Q: A phenylalanine sits on a strand of the bacterial putative septation protein SpoVG, with an arginine and a methionine nearby. A 64-residue helical minibinder is modelled against this patch, and these are the starting sequences.

Target: MEITKVEIRPMRNEGNLKAFCSVIFDDVFIVHSVKVIQGKEGLFVAMPSREVGKGEFRDIAHPIDNDFRLKLEKMVLERYHEEVKKSEEGEEILTEDITL

Binder: SREEREFRLLKKFLNKVMREQFGMSAKGARNFVAEFKSADEIKEFLRKFVGGYPERYEEFLREQ

In silico complex, binder last:
């Protein structure tokens, strides 16, 4: 099973939710509602979940293989940083006083 | 105009999705929806990140 595309939509606000994410597997299957979250020990990837009790959540889609879980997290976070960097570069261009 | 009505309705739908599916506060959802400048931007977000579009939007319209 290959991760064939990772789409990232960064949030502009300062909350703990840093981005919405969608992941496409083998070009034929998509998982929505993946999120990039700012935790106390750094960024992590949250899989889509549902509330199953008061304050208790269970993932509705997730890797079951540990190596695949680490690969997915790495790929999502790398794409997140790339998208944030692109946004910062676009911001610098839009100010228009940087080069002249 | 028809385009203005479509944009207004898509903003209402997106607000509902952000509150109900993603658990945003009313203020958070309004701020997020305000980032979108056209119907096409909202449609692209819905296709890429939410799922069930356009079917869920069509159901929402029947309730309006």
């Amino acid at each position: 099973m290959e991760i064939t595309k990772v789409e990232i939509r960064p949030m502009r606000n300062e909350g703990n939710l840093k981005a919405f994410c969608s992941v496409i597997f083998d070009d034929v299957f998509i998982v929505h509602s993946v999120k990039v979250i700012q935790g106390k020990e750094g960024l992590f990837v949250a899989m889509p979940s549902r509330e199953v009790g008061k304050g208790e959540f269970r993932d509705i889609a997730h890797p079951i293989d540990n190596d695949f879980r680490l690969k997915l997290e790495k790929m999502v976070l790398e794409r997140y940083h790339e998208e944030v960097k692109k946004s910062e570069e676009g911001e610098e261009i839009l100010t228009e006083d940087i080069t002249l | 105009s028809r385009e203005e009505r479509e944009f207004r309705l898509l903003k209402k739908f997106l607000n509902k999705v952000m509150r109900e599916q993603f658990g945003m506060s009313a203020k958070g959802a309004r701020n997020f929806v305000a980032e979108f400048k056209s119907a096409d931007e909202i449609k692209e977000f819905l296709r890429k990140f939410v799922g069930g579009y356009p079917e869920r939007y069509e159901e929402f319209l029947r309730e309006q």

How does the site look?

A: The target's phenylalanine is F20, in a group of strand residues that includes E7, I8, R9, C21, S22 and K35. Its M11, H32 and S33 lie in loops. Every structure and binding effect here is inferred by computation, not measured. Each step is compared with the working design, meaning the best so far.

Q: The first step is K48Y/F49H, in the binder's third helix. K48 forms a salt bridge with the target's E7 and backbone hydrogen bonds to S22 and H32, while F49 packs against E7, I8, R9, F20 and C21. Is the target predicted to be held more firmly?

A: No, less firmly, and the variant has no reliable pose. It gives up both a charge pair and a nonpolar ring, so neither substitution can be blamed alone.

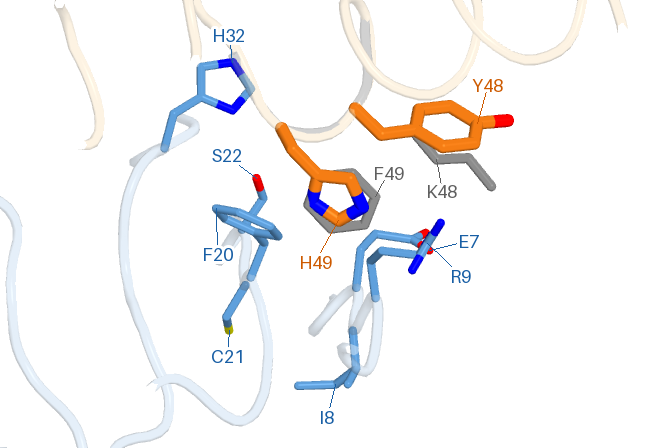
K48Y/F49H laid onto the earlier pose, with old side chains gray, new ones orange, and target residues including E7, R9 and F20 blue. Dashes in these pictures mark polar contacts in a single prediction; the discussion ignores those that don't recur across predictions.

Q: Binder F45, in the same helix, rests on the target's R9 and F20. Is F45N a predicted improvement?

A: No, a step backward, with no dependable placement on the target. A small polar amide probably cannot cover F20 and the arginine's hydrocarbon stem as a phenyl ring does.

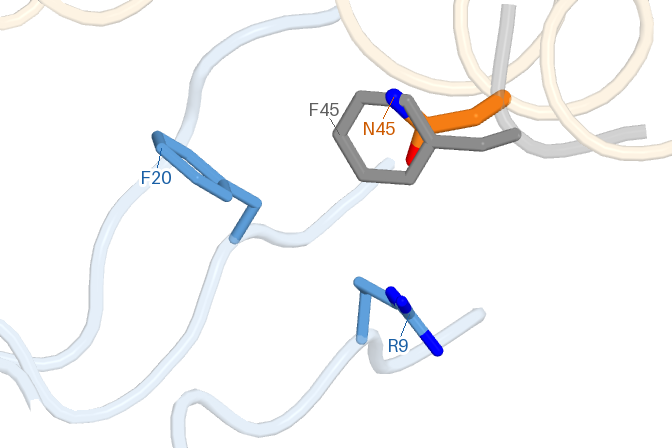
F45N beside target R9 and F20.

Q: F45W puts a larger ring at that contact with R9 and F20. Is modelled binding stronger or weaker?

A: Much weaker, and the pose is uncertain. Since asparagine and tryptophan both lose, the position seems to need a particular size and shape, beyond just an aromatic ring.

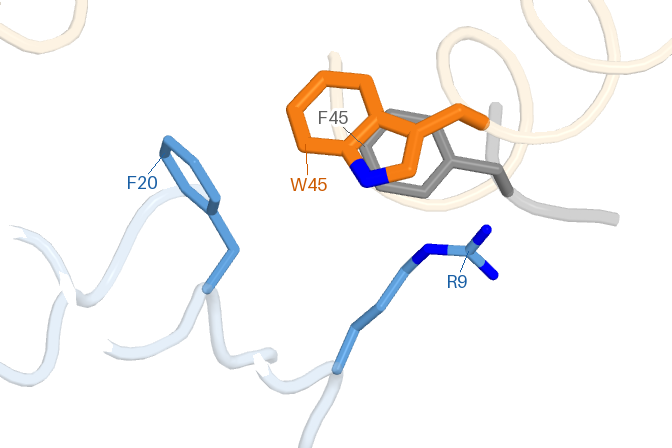
F45W with target R9 and F20.

Q: F45Y/G51D changes that ring again, along with a binder loop glycine that grazes the target's H32. Would it make the binder better?

A: Probably not; the prediction is far worse, with no settled pose. The hydroxyl may crowd the site, or the loop may need glycine's flexibility. The pair does not separate these possibilities.

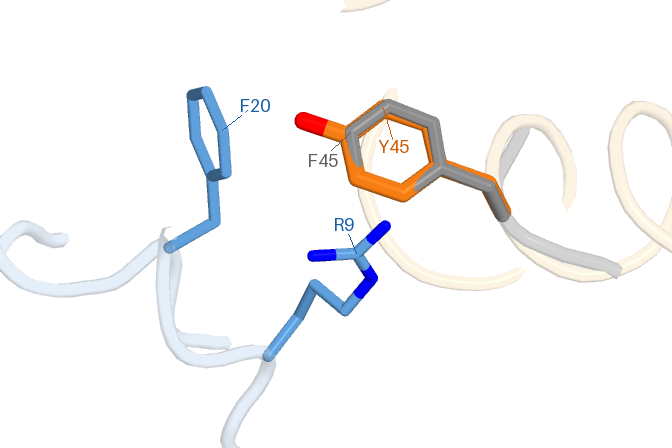
F45Y near target R9 and F20, with the variant laid onto the earlier pose.

Q: Q21, in the binder's first helix, hydrogen-bonds to the target's S33. What is the computed verdict on Q21L: tighter, looser or the same?

A: About the same. Leucine makes no lasting contact with the target, which suggests that the hydrogen bond adds little. The working design keeps Q21.

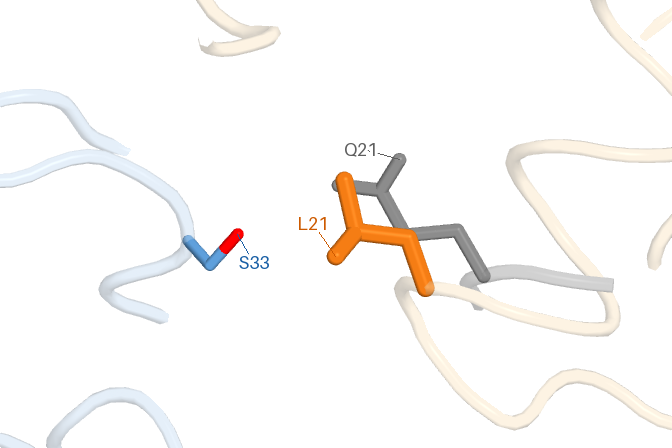
Q21L next to target S33.

Q: F49H now comes alone, replacing the binder ring that lies against target E7, I8, R9, F20 and C21. Does it retain less predicted affinity?

A: Yes, less, and it cannot be placed with confidence. Histidine is flat but smaller and more polar, likely a poor match for this surface. It causes a loss even without K48Y.

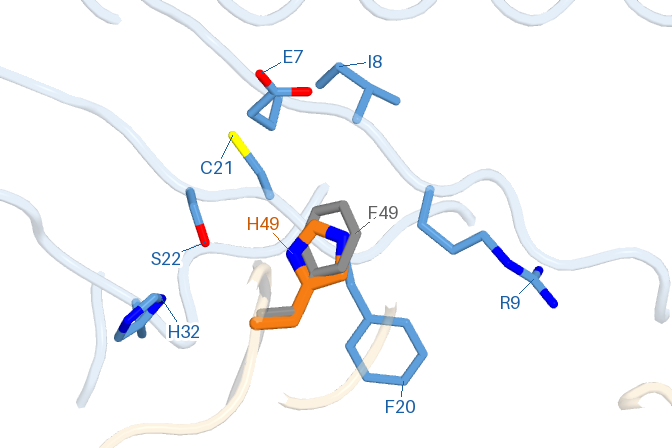
F49H laid onto the earlier pose, near target E7, R9 and F20.

Q: K48S removes the binder lysine that pairs with target E7, at a position with backbone bonds to S22 and H32. Is the modelled hold any firmer?

A: No, about as firm. Serine keeps the backbone bond to S22, while the salt bridge and the H32 bond disappear. The charge pair appears dispensable, perhaps because water competes for it. K48 stays for now.

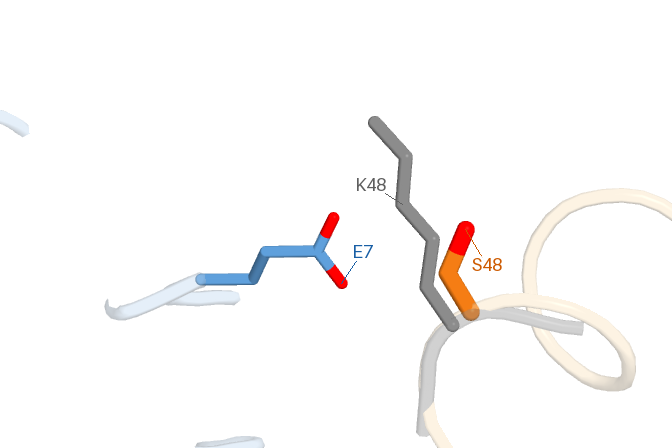
K48S opposite target E7.

Q: F22M/F49S replaces two binder rings: F22 in the first helix, against target F20, S33 and K35, and F49, against E7 through R9, F20 and C21. Is this a predicted improvement?

A: No, a large step backward, with no trustworthy pose. Both rings border the target's F20, so lost packing is a plausible cause, but their separate shares are unknown.

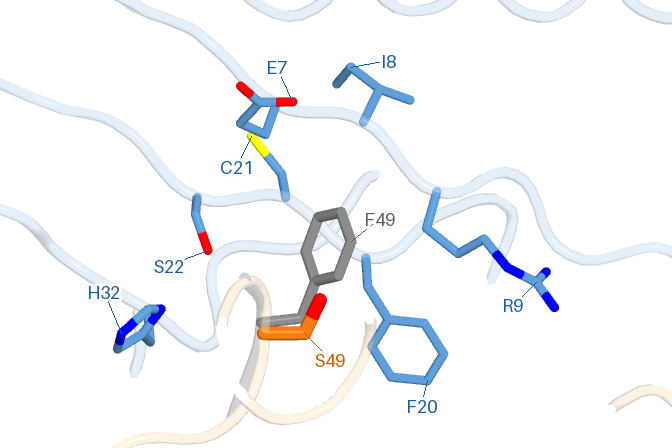
F49S laid onto the earlier pose, with target residues including I8, F20 and C21.

Q: Binder F36, in a loop, only brushes the target's R9. Is F36W computed to bind more strongly or more weakly?

A: Neither; about equal. Tryptophan does pack against R9, but the salt bridge from binder K48 to E7 is lost. The added contact brings no net benefit, and F36 stays.

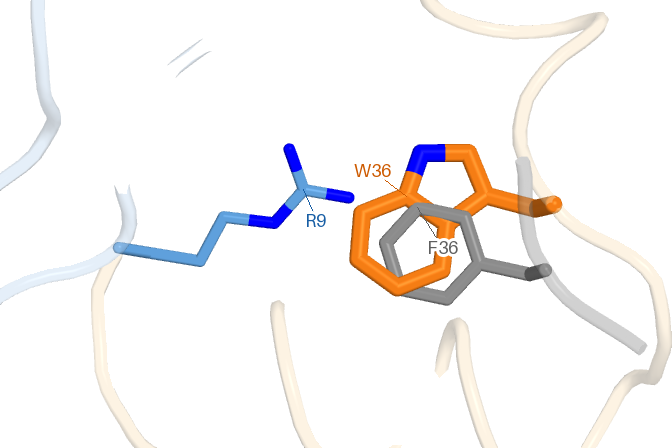
F36W beside target R9.

Q: Would F49S alone, taking the binder's ring away from target E7, I8, R9, F20 and C21, make a better binder?

A: Probably not; it is predicted to be far worse, with no clear pose. Serine presumably leaves that surface uncovered. This is enough for a large loss without F22M, whose own effect remains unknown.

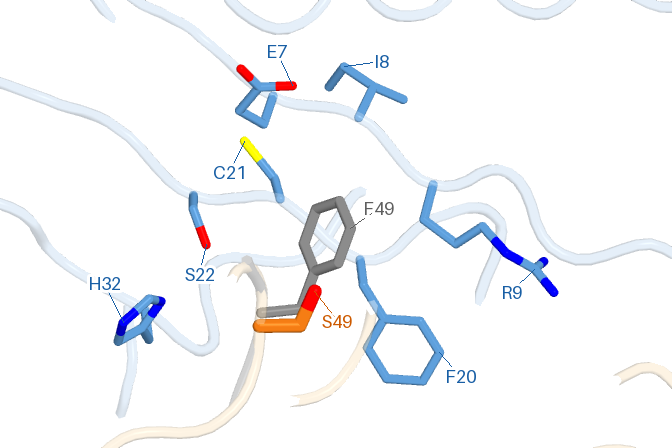
F49S laid onto the earlier pose, facing target E7, R9 and F20.

Q: M18, in the binder's first helix, touches the target's F20 only lightly. Is M18Q modelled as tighter, looser or the same?

A: Looser, and its placement is unreliable. So faint a contact hardly explains the loss. Methionine may support the binder's core or neighbouring rings in a way that polar glutamine cannot.

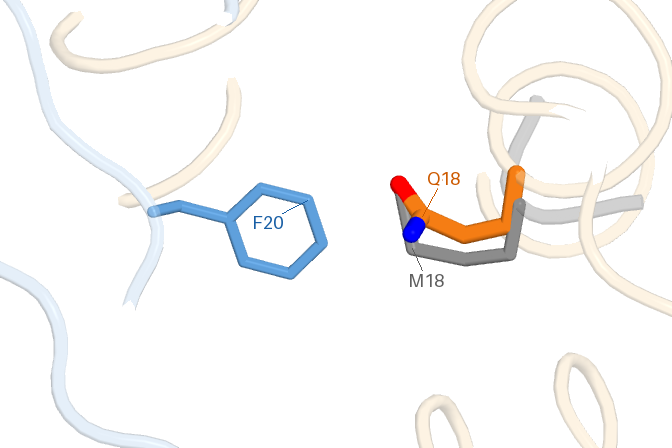
M18Q near target F20.

Q: M24L/K48L changes a binder loop methionine that lies on target M11 and F20, plus the lysine with the E7 salt bridge and backbone bonds to S22 and H32. Does it retain less predicted affinity?

A: No, it holds more, and becomes the working design. L24 just skims M11 and L17, L48 keeps both backbone bonds without the salt bridge, and binder F36 now packs on R9. Leucine's helix-forming tendency at 48, or a better-seated loop at 24, might help, but neither substitution can claim the gain alone.

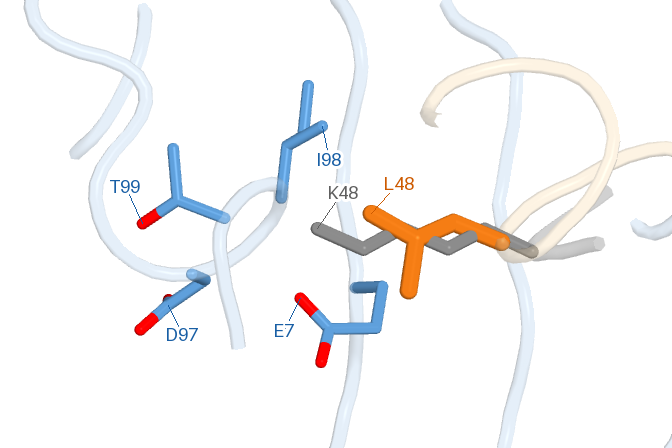
K48L with target E7, D97, I98 and T99.

Q: On this new working design, F49Y adds a hydroxyl to the ring covering target E7, I8, R9, F20 and C21. Is the predicted grip firmer?

A: No, far less firm, with no convincing pose. The ring's tip may have no room for a hydroxyl, or no partner for it. With histidine and serine also losing, the fit looks closely tailored to phenylalanine.

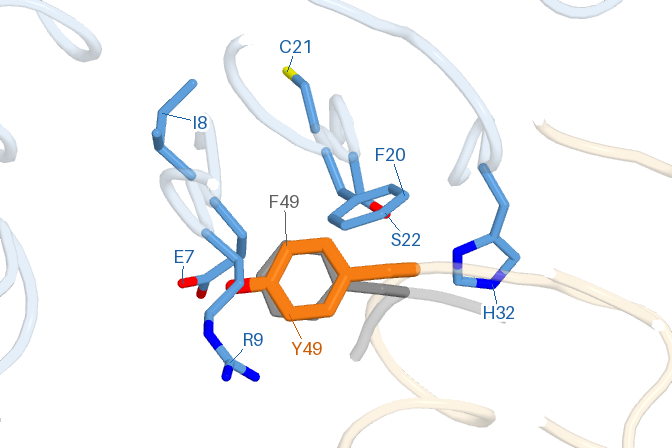
F49Y among target residues including I8, R9, F20 and C21.

Q: F32, in the binder's second helix, sits against the target's R9, M11 and F20. Is F32W a predicted improvement?

A: Yes, an improvement, and it is carried forward. Tryptophan keeps the same partners, and binder L24 now packs on M11, although binder E35 loses its salt bridge to R9 and its contact with R12. The broader ring probably covers the arginine and methionine more fully, with room that position 45 seems to lack.

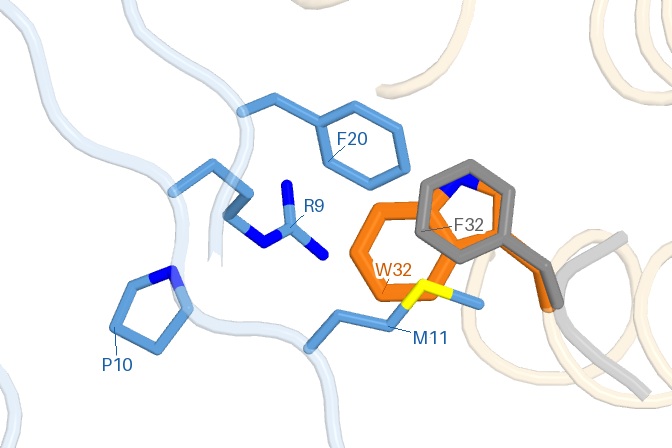
F32W against target R9, P10, M11 and F20.

Q: In that design, the binder's loop residue L24 rests on target M11 and E14. Is modelled binding stronger or weaker with L24Y?

A: Much weaker, and no pose is reliable. Methionine and leucine both fit here, so tyrosine's rigid ring may be too bulky for the space beside M11.

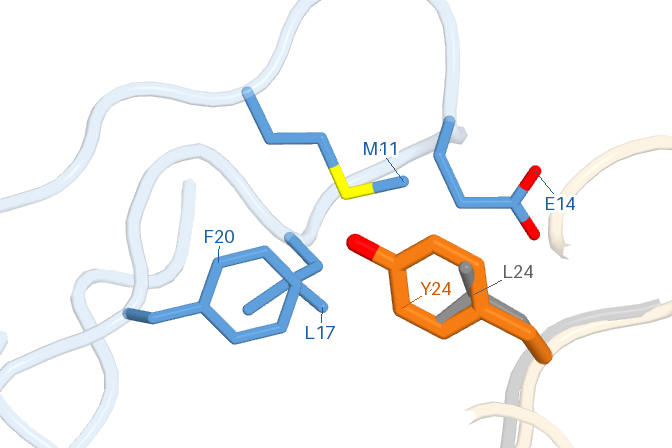
L24Y laid onto the earlier pose, with target M11, E14, L17 and F20.

Q: F49L offers a nonaromatic hydrophobic side chain where the binder meets target E7, I8, R9, F20 and C21. Would that make the binder better?

A: Probably not; the computed result is far worse, and the binder's position is in doubt. Being nonpolar is apparently not enough, as branched leucine lacks the reach and flat face of phenylalanine.

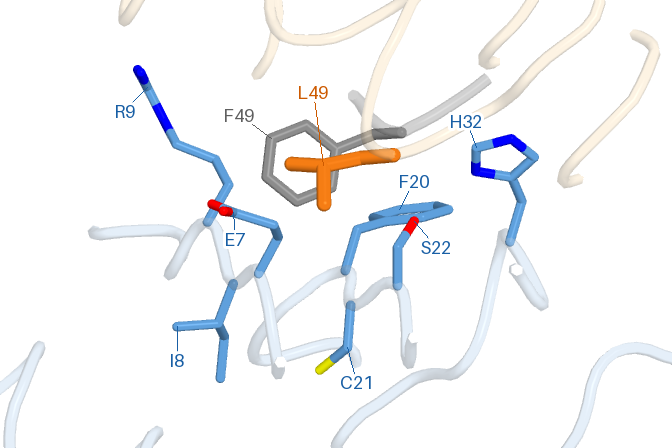
F49L facing target residues including E7, R9 and F20.

Q: Binder L48 makes backbone hydrogen bonds to the target's S22 and H32. What is the predicted verdict on L48E: tighter, looser or the same?

A: Looser. Both backbone bonds survive, but the new negative charge sits close to the target's E7, and repulsion is the likely cost. This position seems to do without a positive charge more easily than it accepts a negative one.

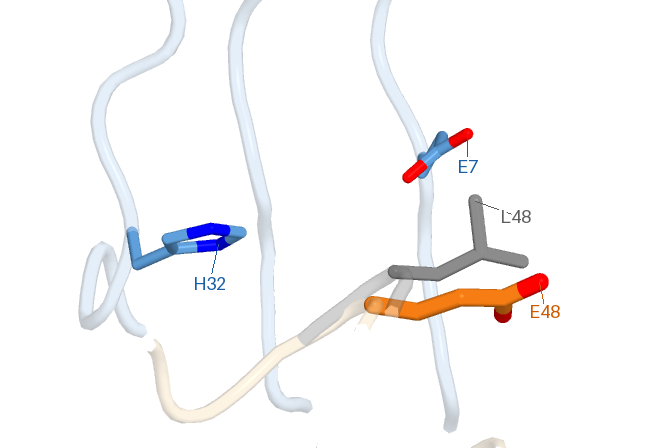
L48E near target E7 and H32.

Q: G28, in the binder's second helix, is in faint contact with target M11 and E14. Does G28E retain less predicted affinity?

A: No, it holds more, and joins the working design. The glutamate only grazes M11, N13 and G15, so contacts do not explain the gain. Replacing a flexible glycine may steady the helix that carries W32.

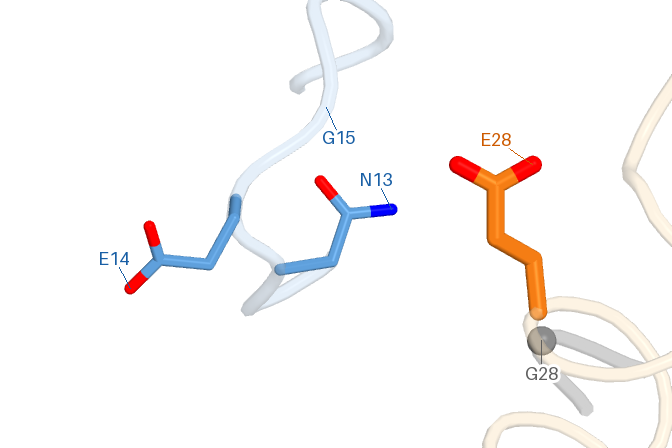
G28E beside target N13, E14 and G15.

Q: L24P/F49I changes the binder's loop leucine, which lies on target M11, and the ring against E7, I8, R9, F20 and C21. Is the target predicted to be bound more firmly?

A: No, far less firmly, with no dependable pose. Proline could distort the loop, and isoleucine lacks a flat face, as leucine does. The loss fits the other results at 49 but cannot be assigned to either substitution.

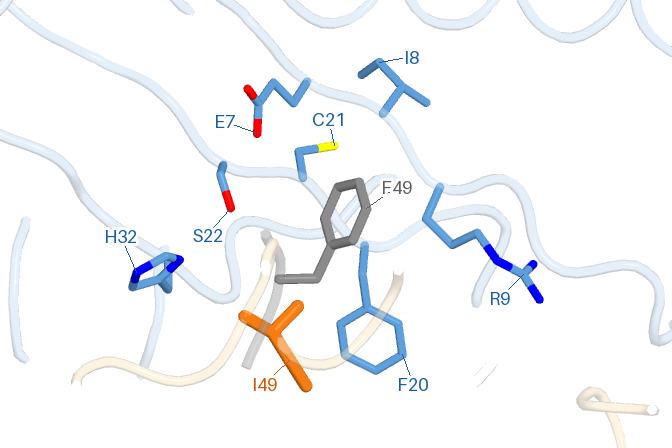
F49I with target residues including I8, R9, F20 and C21.

Q: Which design comes out best overall?

A: The one carrying M24L/G28E/F32W/K48L. It is predicted to bind far better than the starting design, and its modelled interface is confident.

Final binder: SREEREFRLLKKFLNKVMREQFGLSAKEARNWVAEFKSADEIKEFLRLFVGGYPERYEEFLREQ

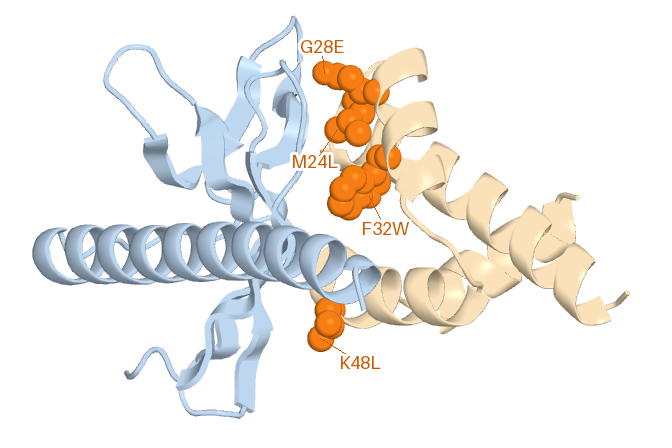
The final complex, with the target pale blue, the binder pale orange, and side chains that differ from the start as orange spheres.

Q: What does this target want from a binder?

A: The predictions favor closely fitted aromatic rings around the target's F20 and R9. Binder positions 45 and 49 prefer phenylalanine to every alternative tried, whether smaller, larger or more polar, while position 32 benefits from tryptophan, which also covers M11. F22 and M18 complete the packing around F20, and F36 rests on R9, though F22 is never changed alone.

Around that core, the predictions favor leucines at 24 and 48, which gain as a pair, and glutamate over glycine at 28. Position 48 supplies backbone bonds to S22 and H32, whereas the salt bridge to E7 and the hydrogen bond from binder Q21 to S33 look dispensable. They argue against replacing F45 or F49, putting polar glutamine at 18 or bulky tyrosine at 24, and placing a negative charge at 48, next to the target's E7.